Side chains at the interface of a minibinder and a DUF4362 domain

Target, a DUF4362 domain-containing protein from Planomicrobium sp. CPCC 101079: MLDRHGELTNEERFTAFLKNVTLEKKDRINIISFTTEGDPIGNELIFDGSMIKLVVDSTKDQFGSGKVTEIMCKTIKEAESAEQIDYVLEGCNEGDGDIIVLAKWK

Starting binder, a 93-residue minibinder: MRLRSGRLRFRVGGLSIEIEVLRNALRLRVNDFVFEIPIIDRSKVSIRVRAIDNEVRIQLGSDDFIIQLYIKASKKEAEAAYEKVRKFIEALQ

In silico complex, binder last:
Amino acid sequence: MLDRHGELTNEERFTAFLKNVTLEKKDRINIISFTTEGDPIGNELIFDGSMIKLVVDSTKDQFGSGKVTEIMCKTIKEAESAEQIDYVLEGCNEGDGDIIVLAKWK
Amino acid sequence: MRLRSGRLRFRVGGLSIEIEVLRNALRLRVNDFVFEIPIIDRSKVSIRVRAIDNEVRIQLGSDDFIIQLYIKASKKEAEAAYEKVRKFIEALQ
Repeated sequence: MLDRHGELTNEERFTAFLKNVTLEKKDRINIISFTTEGDPIGNELIFDGSMIKLVVDSTKDQFGSGKVTEIMCKTIKEAESAEQIDYVLEGCNEGDGDIIVLAKWK
Repeated sequence: MRLRSGRLRFRVGGLSIEIEVLRNALRLRVNDFVFEIPIIDRSKVSIRVRAIDNEVRIQLGSDDFIIQLYIKASKKEAEAAYEKVRKFIEALQ
């Protein structure tokens, strides 16, 4: 089994976003991921000082809904495991639970 | 620490990938899709790479943007892509 790491280490922007939510300071961040076919999916998190809006843009994914979807959530936190840290939106007004928006591997 | 500029182009898992660190922007191409992210504070640029078995993972970050790539490939191909990105990261420092 091969497990290799390489990193240019600068301060993590997502940690700053989490800090701003705790401080009730407005902030926004964009997370772009790609399907196995190489199509982009956009995820924008917008904290207005009270609630976090998640904007999911799948308009460029040929297998996706082709829509922009908005979800309102109460907060965001870290959920740590042995292999990675998950960043999880909680108290969301849609879906059947919490939403993982980013996973940072260790 | 001073971040240098550079460009890396490679293929892995059926995808064509180009990563470019410009003076004021971080640019990523995946096949025909191009994303250009401003660099306002060069100390906030993040590039991470990890290879695990049949997967290479690349994460790019600058300012308000994070880009994630999870690319499935043969073990050999994933390791080769990892080494290219690792060397690229070293050259930027």

In the starting model, the binder's seventh strand paired with the target's backbone at Asn30 and Ile32, beside a hydrophobic patch around target Phe34. Its fifth strand ran along the target's N-terminal segment and reached target Trp105.

Nothing was assayed, and every structure and effect on binding was predicted by a model. All mutations were in the binder, each variant being built on the template, the best design up to that point.

1. Glycine in place of Asp63, aspartate in place of Phe65 and phenylalanine in place of Tyr82 computed as flat for binding against the template. Asp65 hydrogen-bonded to target Asn30, on which the ring had rested. Phe82 still lay against target Arg4, His5 and Gly6 but, lacking a hydroxyl, gave up a hydrogen bond to the His5 backbone.

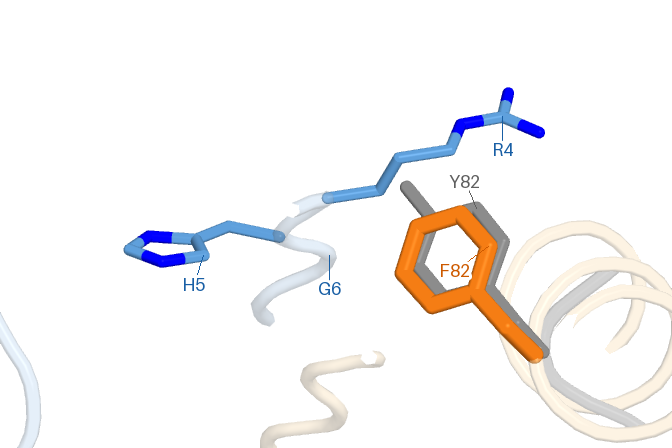
Phenylalanine in place of Tyr82 beside target Arg4, His5 and Gly6, with the old side chain gray, the new one orange and target residues blue. In every panel, a dashed line is a polar contact in that particular model; some don't hold up in repeat predictions, and the text doesn't count them.

2. With glutamate in place of both Asp63 and Asp64, predicted affinity trailed the template's. Glu64 kept the backbone pairing with target Asn30 but lost the salt bridge to target Arg13, although Glu63 made a backbone hydrogen bond there. The charge was unchanged, so the longer side chain may have misplaced the carboxylate.

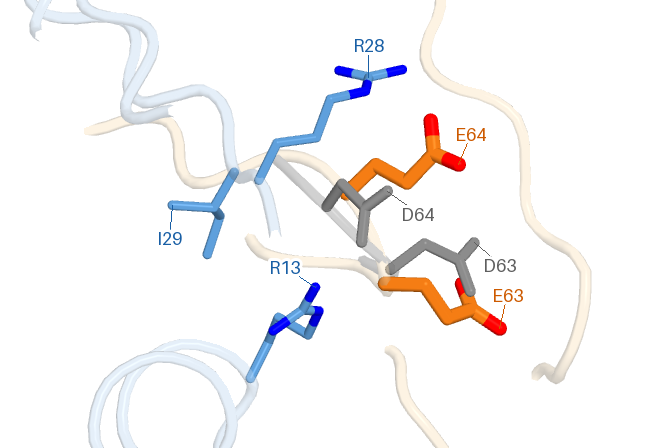
Glutamate in place of Asp63 and Asp64, with target Arg13, Arg28 and Ile29.

3. Engineered into the template, isoleucine in place of Phe35, methionine in place of Gln59 and leucine in place of Lys75 preserved predicted binding. Ile35 no longer reached target Pro40 but still covered target Ile32 and Phe34, which apparently sufficed. Met59 leaned on target Trp105 as glutamine had, and Leu75 made no lasting contact.

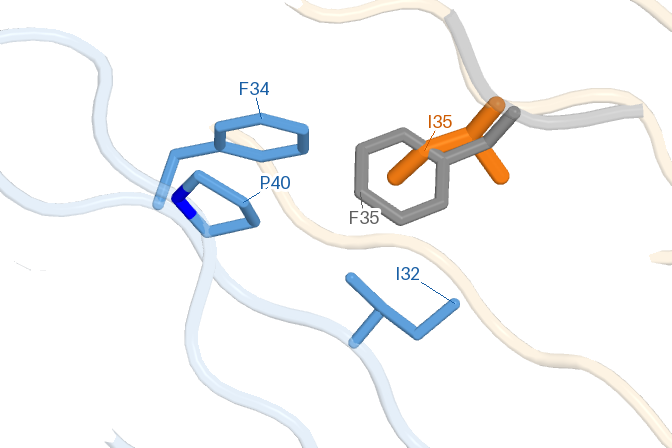
Isoleucine in place of Phe35, with target Ile32, Phe34 and Pro40.

4. When the binder carried tyrosine in place of Phe33, leucine in place of Arg48 and glutamate in place of Asp64, its predicted affinity fell. Tyr33 lost touch with target Asp39. Uncharged Leu48 gave up a salt bridge to target Glu7 and a hydrogen bond to the target's Trp105 backbone. Glu64 again missed target Arg13, making it a suspect, though not an isolated one.

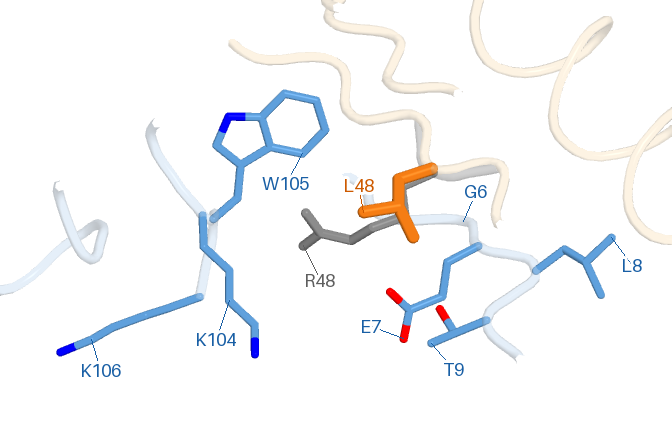
Leucine in place of Arg48, with target Glu7, Lys104 and Trp105.

5. The bottom line on aspartate in place of Arg48, asparagine in place of Arg50 and histidine in place of Ile67 was poorer predicted binding. Asp48 paired with target Lys104 but sat near the like charge of target Glu7. Asn50 lost arginine's salt bridge to target Asp3 and its hydrogen bonds to target His5 and Lys106. His67 set a polar ring against hydrophobic target Ile32 and Phe34. Any of these could have contributed.

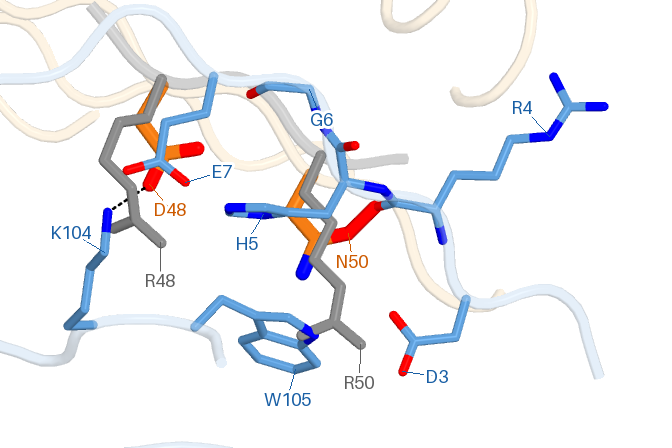
Aspartate in place of Arg48 and asparagine in place of Arg50, with target Asp3, His5, Glu7 and Lys104.

6. Serine in place of Phe33, glutamate in place of Arg50 and glycine in place of Asp64 computed as negative for binding. Small Ser33 only grazed target Pro40. Glu50 hydrogen-bonded to target Trp105, but the salt bridges from position 50 to target Asp3 and from position 64 to target Arg13 both vanished, plausibly at a cost.

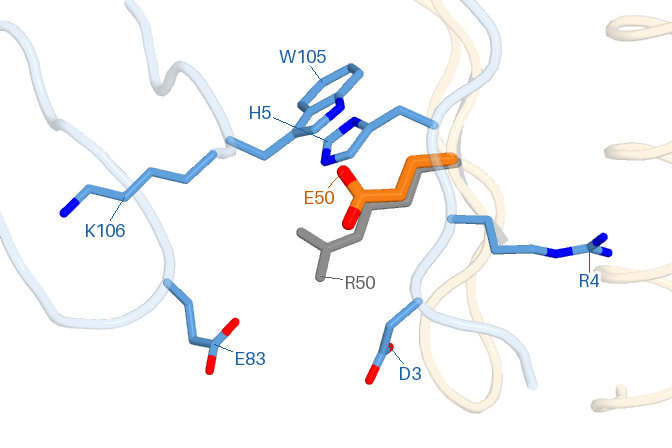
Glutamate in place of Arg50, with target Asp3, His5, Trp105 and Lys106.

7. The predicted affinity conferred by arginine in place of Ile52 and phenylalanine in place of Tyr82 roughly equalled the template's. Isoleucine had only brushed the target's N-terminus, whereas arginine reached target Glu83 to form a salt bridge. Phe82 stayed on target Arg4 and His5, again without the hydrogen bond.

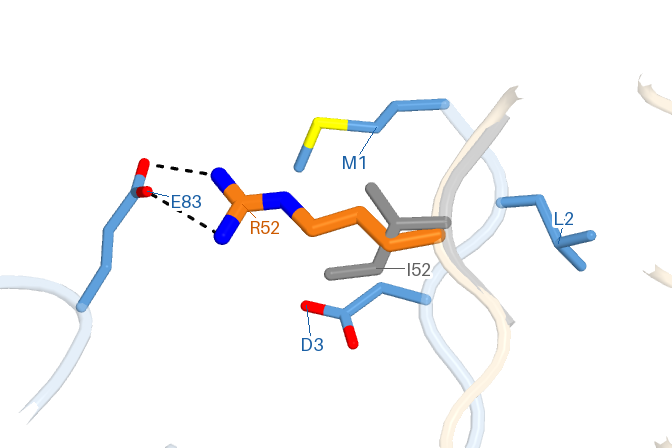
Arginine in place of Ile52, with target Leu2, Asp3 and Glu83.

8. Introduced alone, arginine in place of Ile52 left predicted binding about where it was. It again paired with target Glu83 and also lay against target Trp105, while binder Arg48 and Gln59 lost contacts with that tryptophan. Gains and losses may have cancelled.

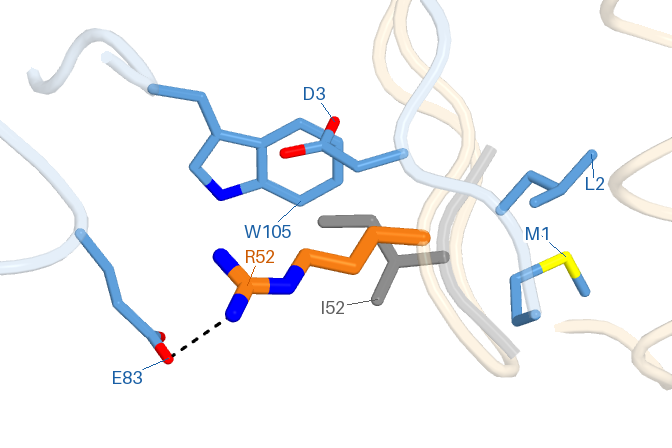
Arginine in place of Ile52, with target Glu83 and Trp105.

9. When the binder carried asparagine in place of Phe65, predicted affinity held steady. The smaller residue hardly met target Asn30, suggesting that the ring's contact with this polar side chain had been worth little.

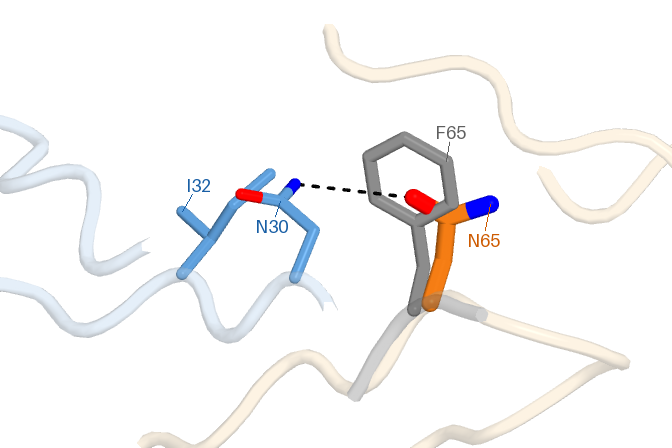
Asparagine in place of Phe65, with target Asn30 and Ile32.

10. For lysine in place of Leu28 and methionine in place of Arg50, the result was far poorer predicted binding. The complex could not be modelled reliably, so new contacts were unknown. Leu28 had rested on target Phe34, where a charge would be costly to bury, and methionine could not reproduce Arg50's polar bonds. Either might have been responsible.

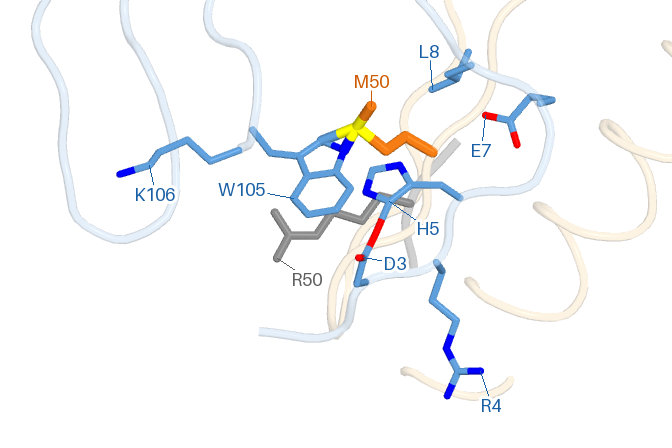
Methionine in place of Arg50, with target Asp3, His5, Trp105 and Lys106.

11. Arginine in place of Gln59 computed as neutral for binding. It extended the contact with target Trp105 to target Lys104 and hydrogen-bonded to the Trp105 backbone. Binder Arg48 lost its own bond to that backbone, so one donor may simply have replaced another.

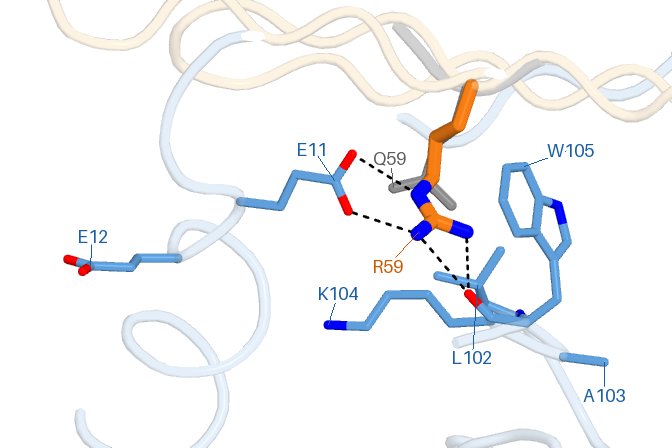
Arginine in place of Gln59, with target Lys104 and Trp105.

12. With lysine in place of Arg4 and asparagine in place of Asp53, predicted affinity exceeded the template's. Binder position 4 had no stable contact before or after, and Asn53 lost the backbone pairing with target Leu2, which binder Gln93 now touched. The contacts did not explain the gain. Both mutations entered the template.

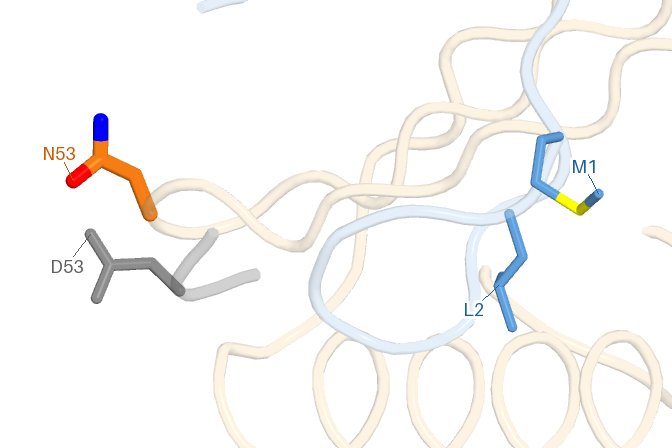
Asparagine in place of Asp53, with target Met1 and Leu2.

13. Engineered into this template, tyrosine in place of Ile47, tryptophan in place of Gln68 and tyrosine in place of Gln93 greatly loosened predicted binding. Tyr47's backbone pairing shifted from target Leu8 to Asn10, and Tyr93 left target Leu2 and Leu8. Trp68 added contacts with target Ser33, Leu102 and Ala103, but binder Ile67 came off target Phe34. Three bulky rings may have disturbed the fit of the strands.

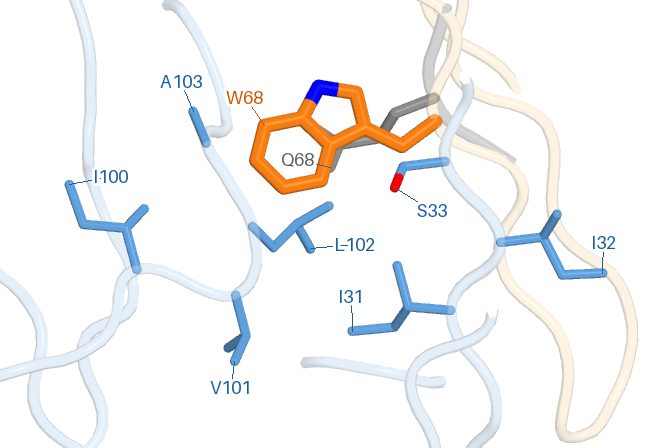
Tryptophan in place of Gln68, with target Ile32, Ser33, Leu102 and Ala103.

14. When the binder carried methionine in place of Phe33 and serine in place of Lys44, predicted affinity dropped. Met33 kept target Pro40 and Lys60 but, like tyrosine and serine earlier, lost target Asp39. Ser44 gave up a backbone hydrogen bond to target Asn10. Either loss could have mattered.

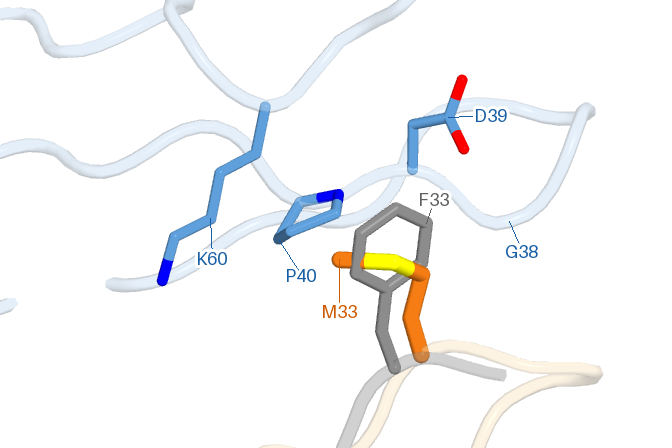
Methionine in place of Phe33, with target Asp39, Pro40 and Lys60.

15. The bottom line on histidine in place of Phe33, arginine in place of Ile52 and phenylalanine in place of Tyr82 was improved predicted binding. His33 kept a ring on target Pro40 and hydrogen-bonded to target Asp39, which phenylalanine could only touch. Arg52 gained salt bridges to target Asp3 and Glu83 and contact with target Trp105, while Phe82 settled on target Arg4 and His5. Those two mutations had been neutral in variant 7, which hinted at histidine, but the template had since changed. All three were carried forward.

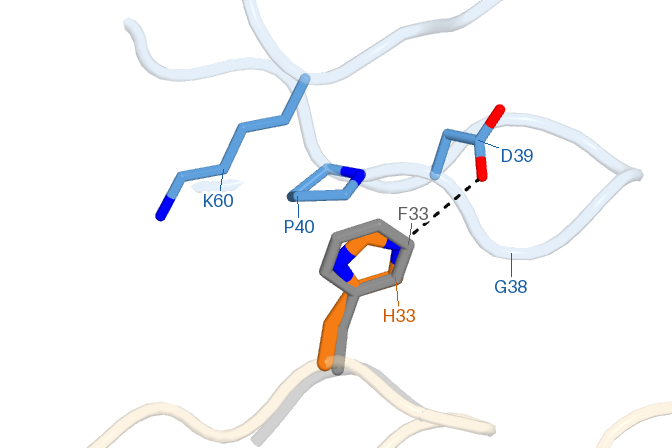
Histidine in place of Phe33, with target Asp39, Pro40 and Lys60.

16. Serine in place of Arg48 computed as positive for binding and joined the template. Arginine had formed salt bridges with target Glu7 and Glu12, whereas serine made no lasting contact, so the contacts offered no explanation. Those bridges were evidently dispensable here, which cautioned against blaming their absence for variants 4 and 5.

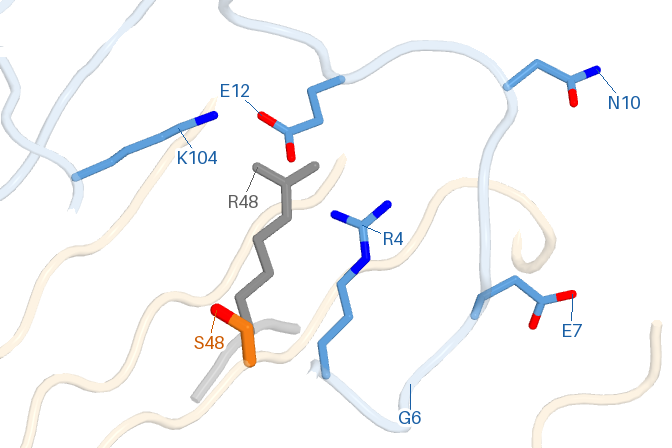
Serine in place of Arg48, with target Glu7, Glu12 and Lys104.

17. The predicted affinity conferred by asparagine in place of Phe65 and leucine in place of Arg86 about matched the template's. Asn65 exchanged the ring's contact with target Asn30 for a hydrogen bond. Leu86 merely skimmed target Arg4 and Gly6, where arginine had held nothing.

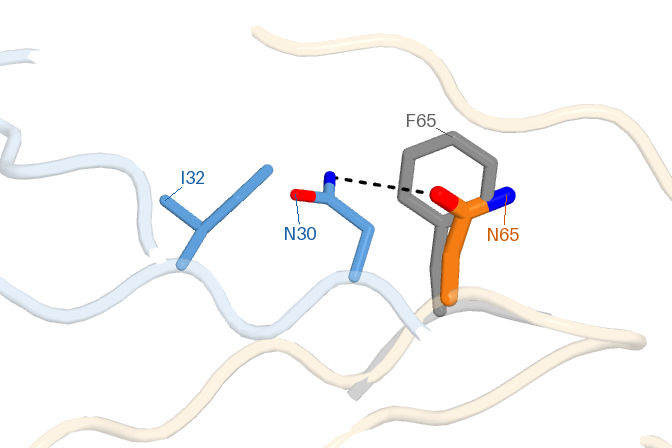
Asparagine in place of Phe65, with target Asn30 and Ile32.

18. Built into the template, histidine in place of Arg2, methionine in place of Gln59 and serine in place of Lys76 maintained predicted binding. Binder positions 2 and 76 stayed clear of the target. Met59 gained a hydrophobic contact with target Leu102, apparently too minor to matter.

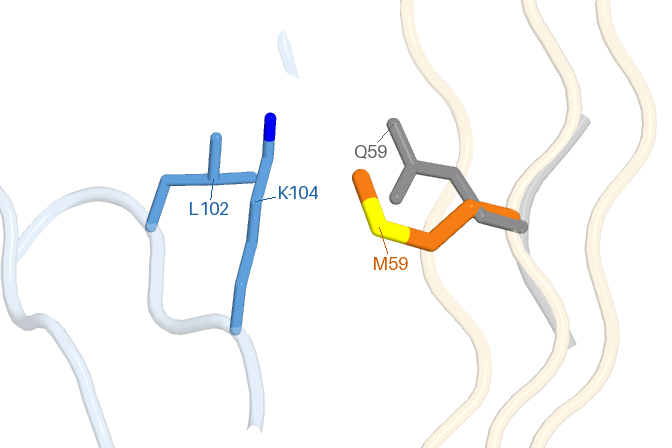
Methionine in place of Gln59, with target Leu102 and Lys104.

19. When the binder carried methionine in place of Gln59 and asparagine in place of Phe65, predicted affinity again held steady. Met59, replacing a glutamine with no stable contact, just grazed target Leu102, and Asn65 hydrogen-bonded to target Asn30 where the ring had lain. Both positions appeared permissive.

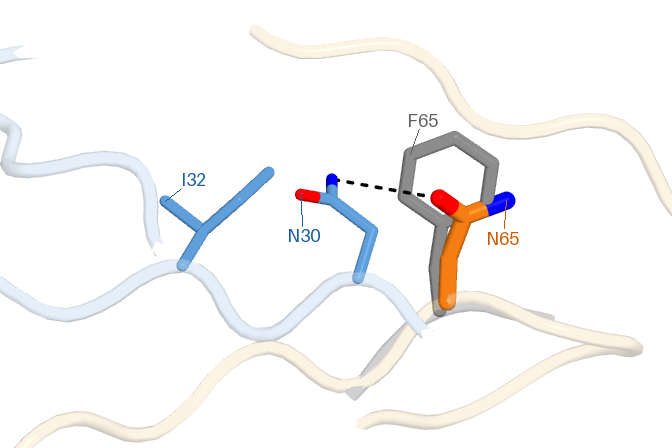
Asparagine in place of Phe65, beside target Asn30 and Ile32.

Variant 16 was the best design overall, carrying Lys4, His33, Ser48, Arg52, Asn53 and Phe82. It was predicted to bind far better than the starting binder, with a confidently modelled interface.

Final binder: MRLKSGRLRFRVGGLSIEIEVLRNALRLRVNDHVFEIPIIDRSKVSISVRARNNEVRIQLGSDDFIIQLYIKASKKEAEAAFEKVRKFIEALQ

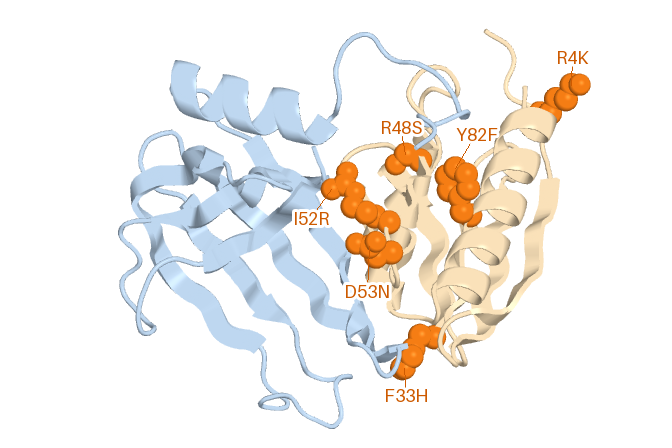
The final complex, with the target pale blue, the binder pale orange and side chains that differ from the start as orange spheres.

The predictions favored a binder that paired its backbone at positions 64, 66 and 68 with target Asn30 and Ile32. They favored hydrophobic side chains around target Phe34, supplied by binder Leu28, Val30, Phe35, Ile67 and Leu69, with binder Ile66 against target Phe14 and Ile29. Binder His33 offered a compact polar ring on target Pro40, although its hydrogen bond to target Asp39 was absent from the final model.

Around this core, the favored design had a short acid, Asp64, facing target Arg13, and arginines at binder positions 50, 52 and 57 against target Trp105, the first two also bonding to the target's C-terminal backbone. Small, polar serine did better than arginine at binder position 48, while positions 59 and 65 tolerated varied chemistry.

The predictions argued against replacing binder Arg50 or Asp64, placing charged or polar groups on target Phe34, and adding large rings together at binder positions 47, 68 and 93. Each of these warnings came from combined mutations, so none was established for a single residue.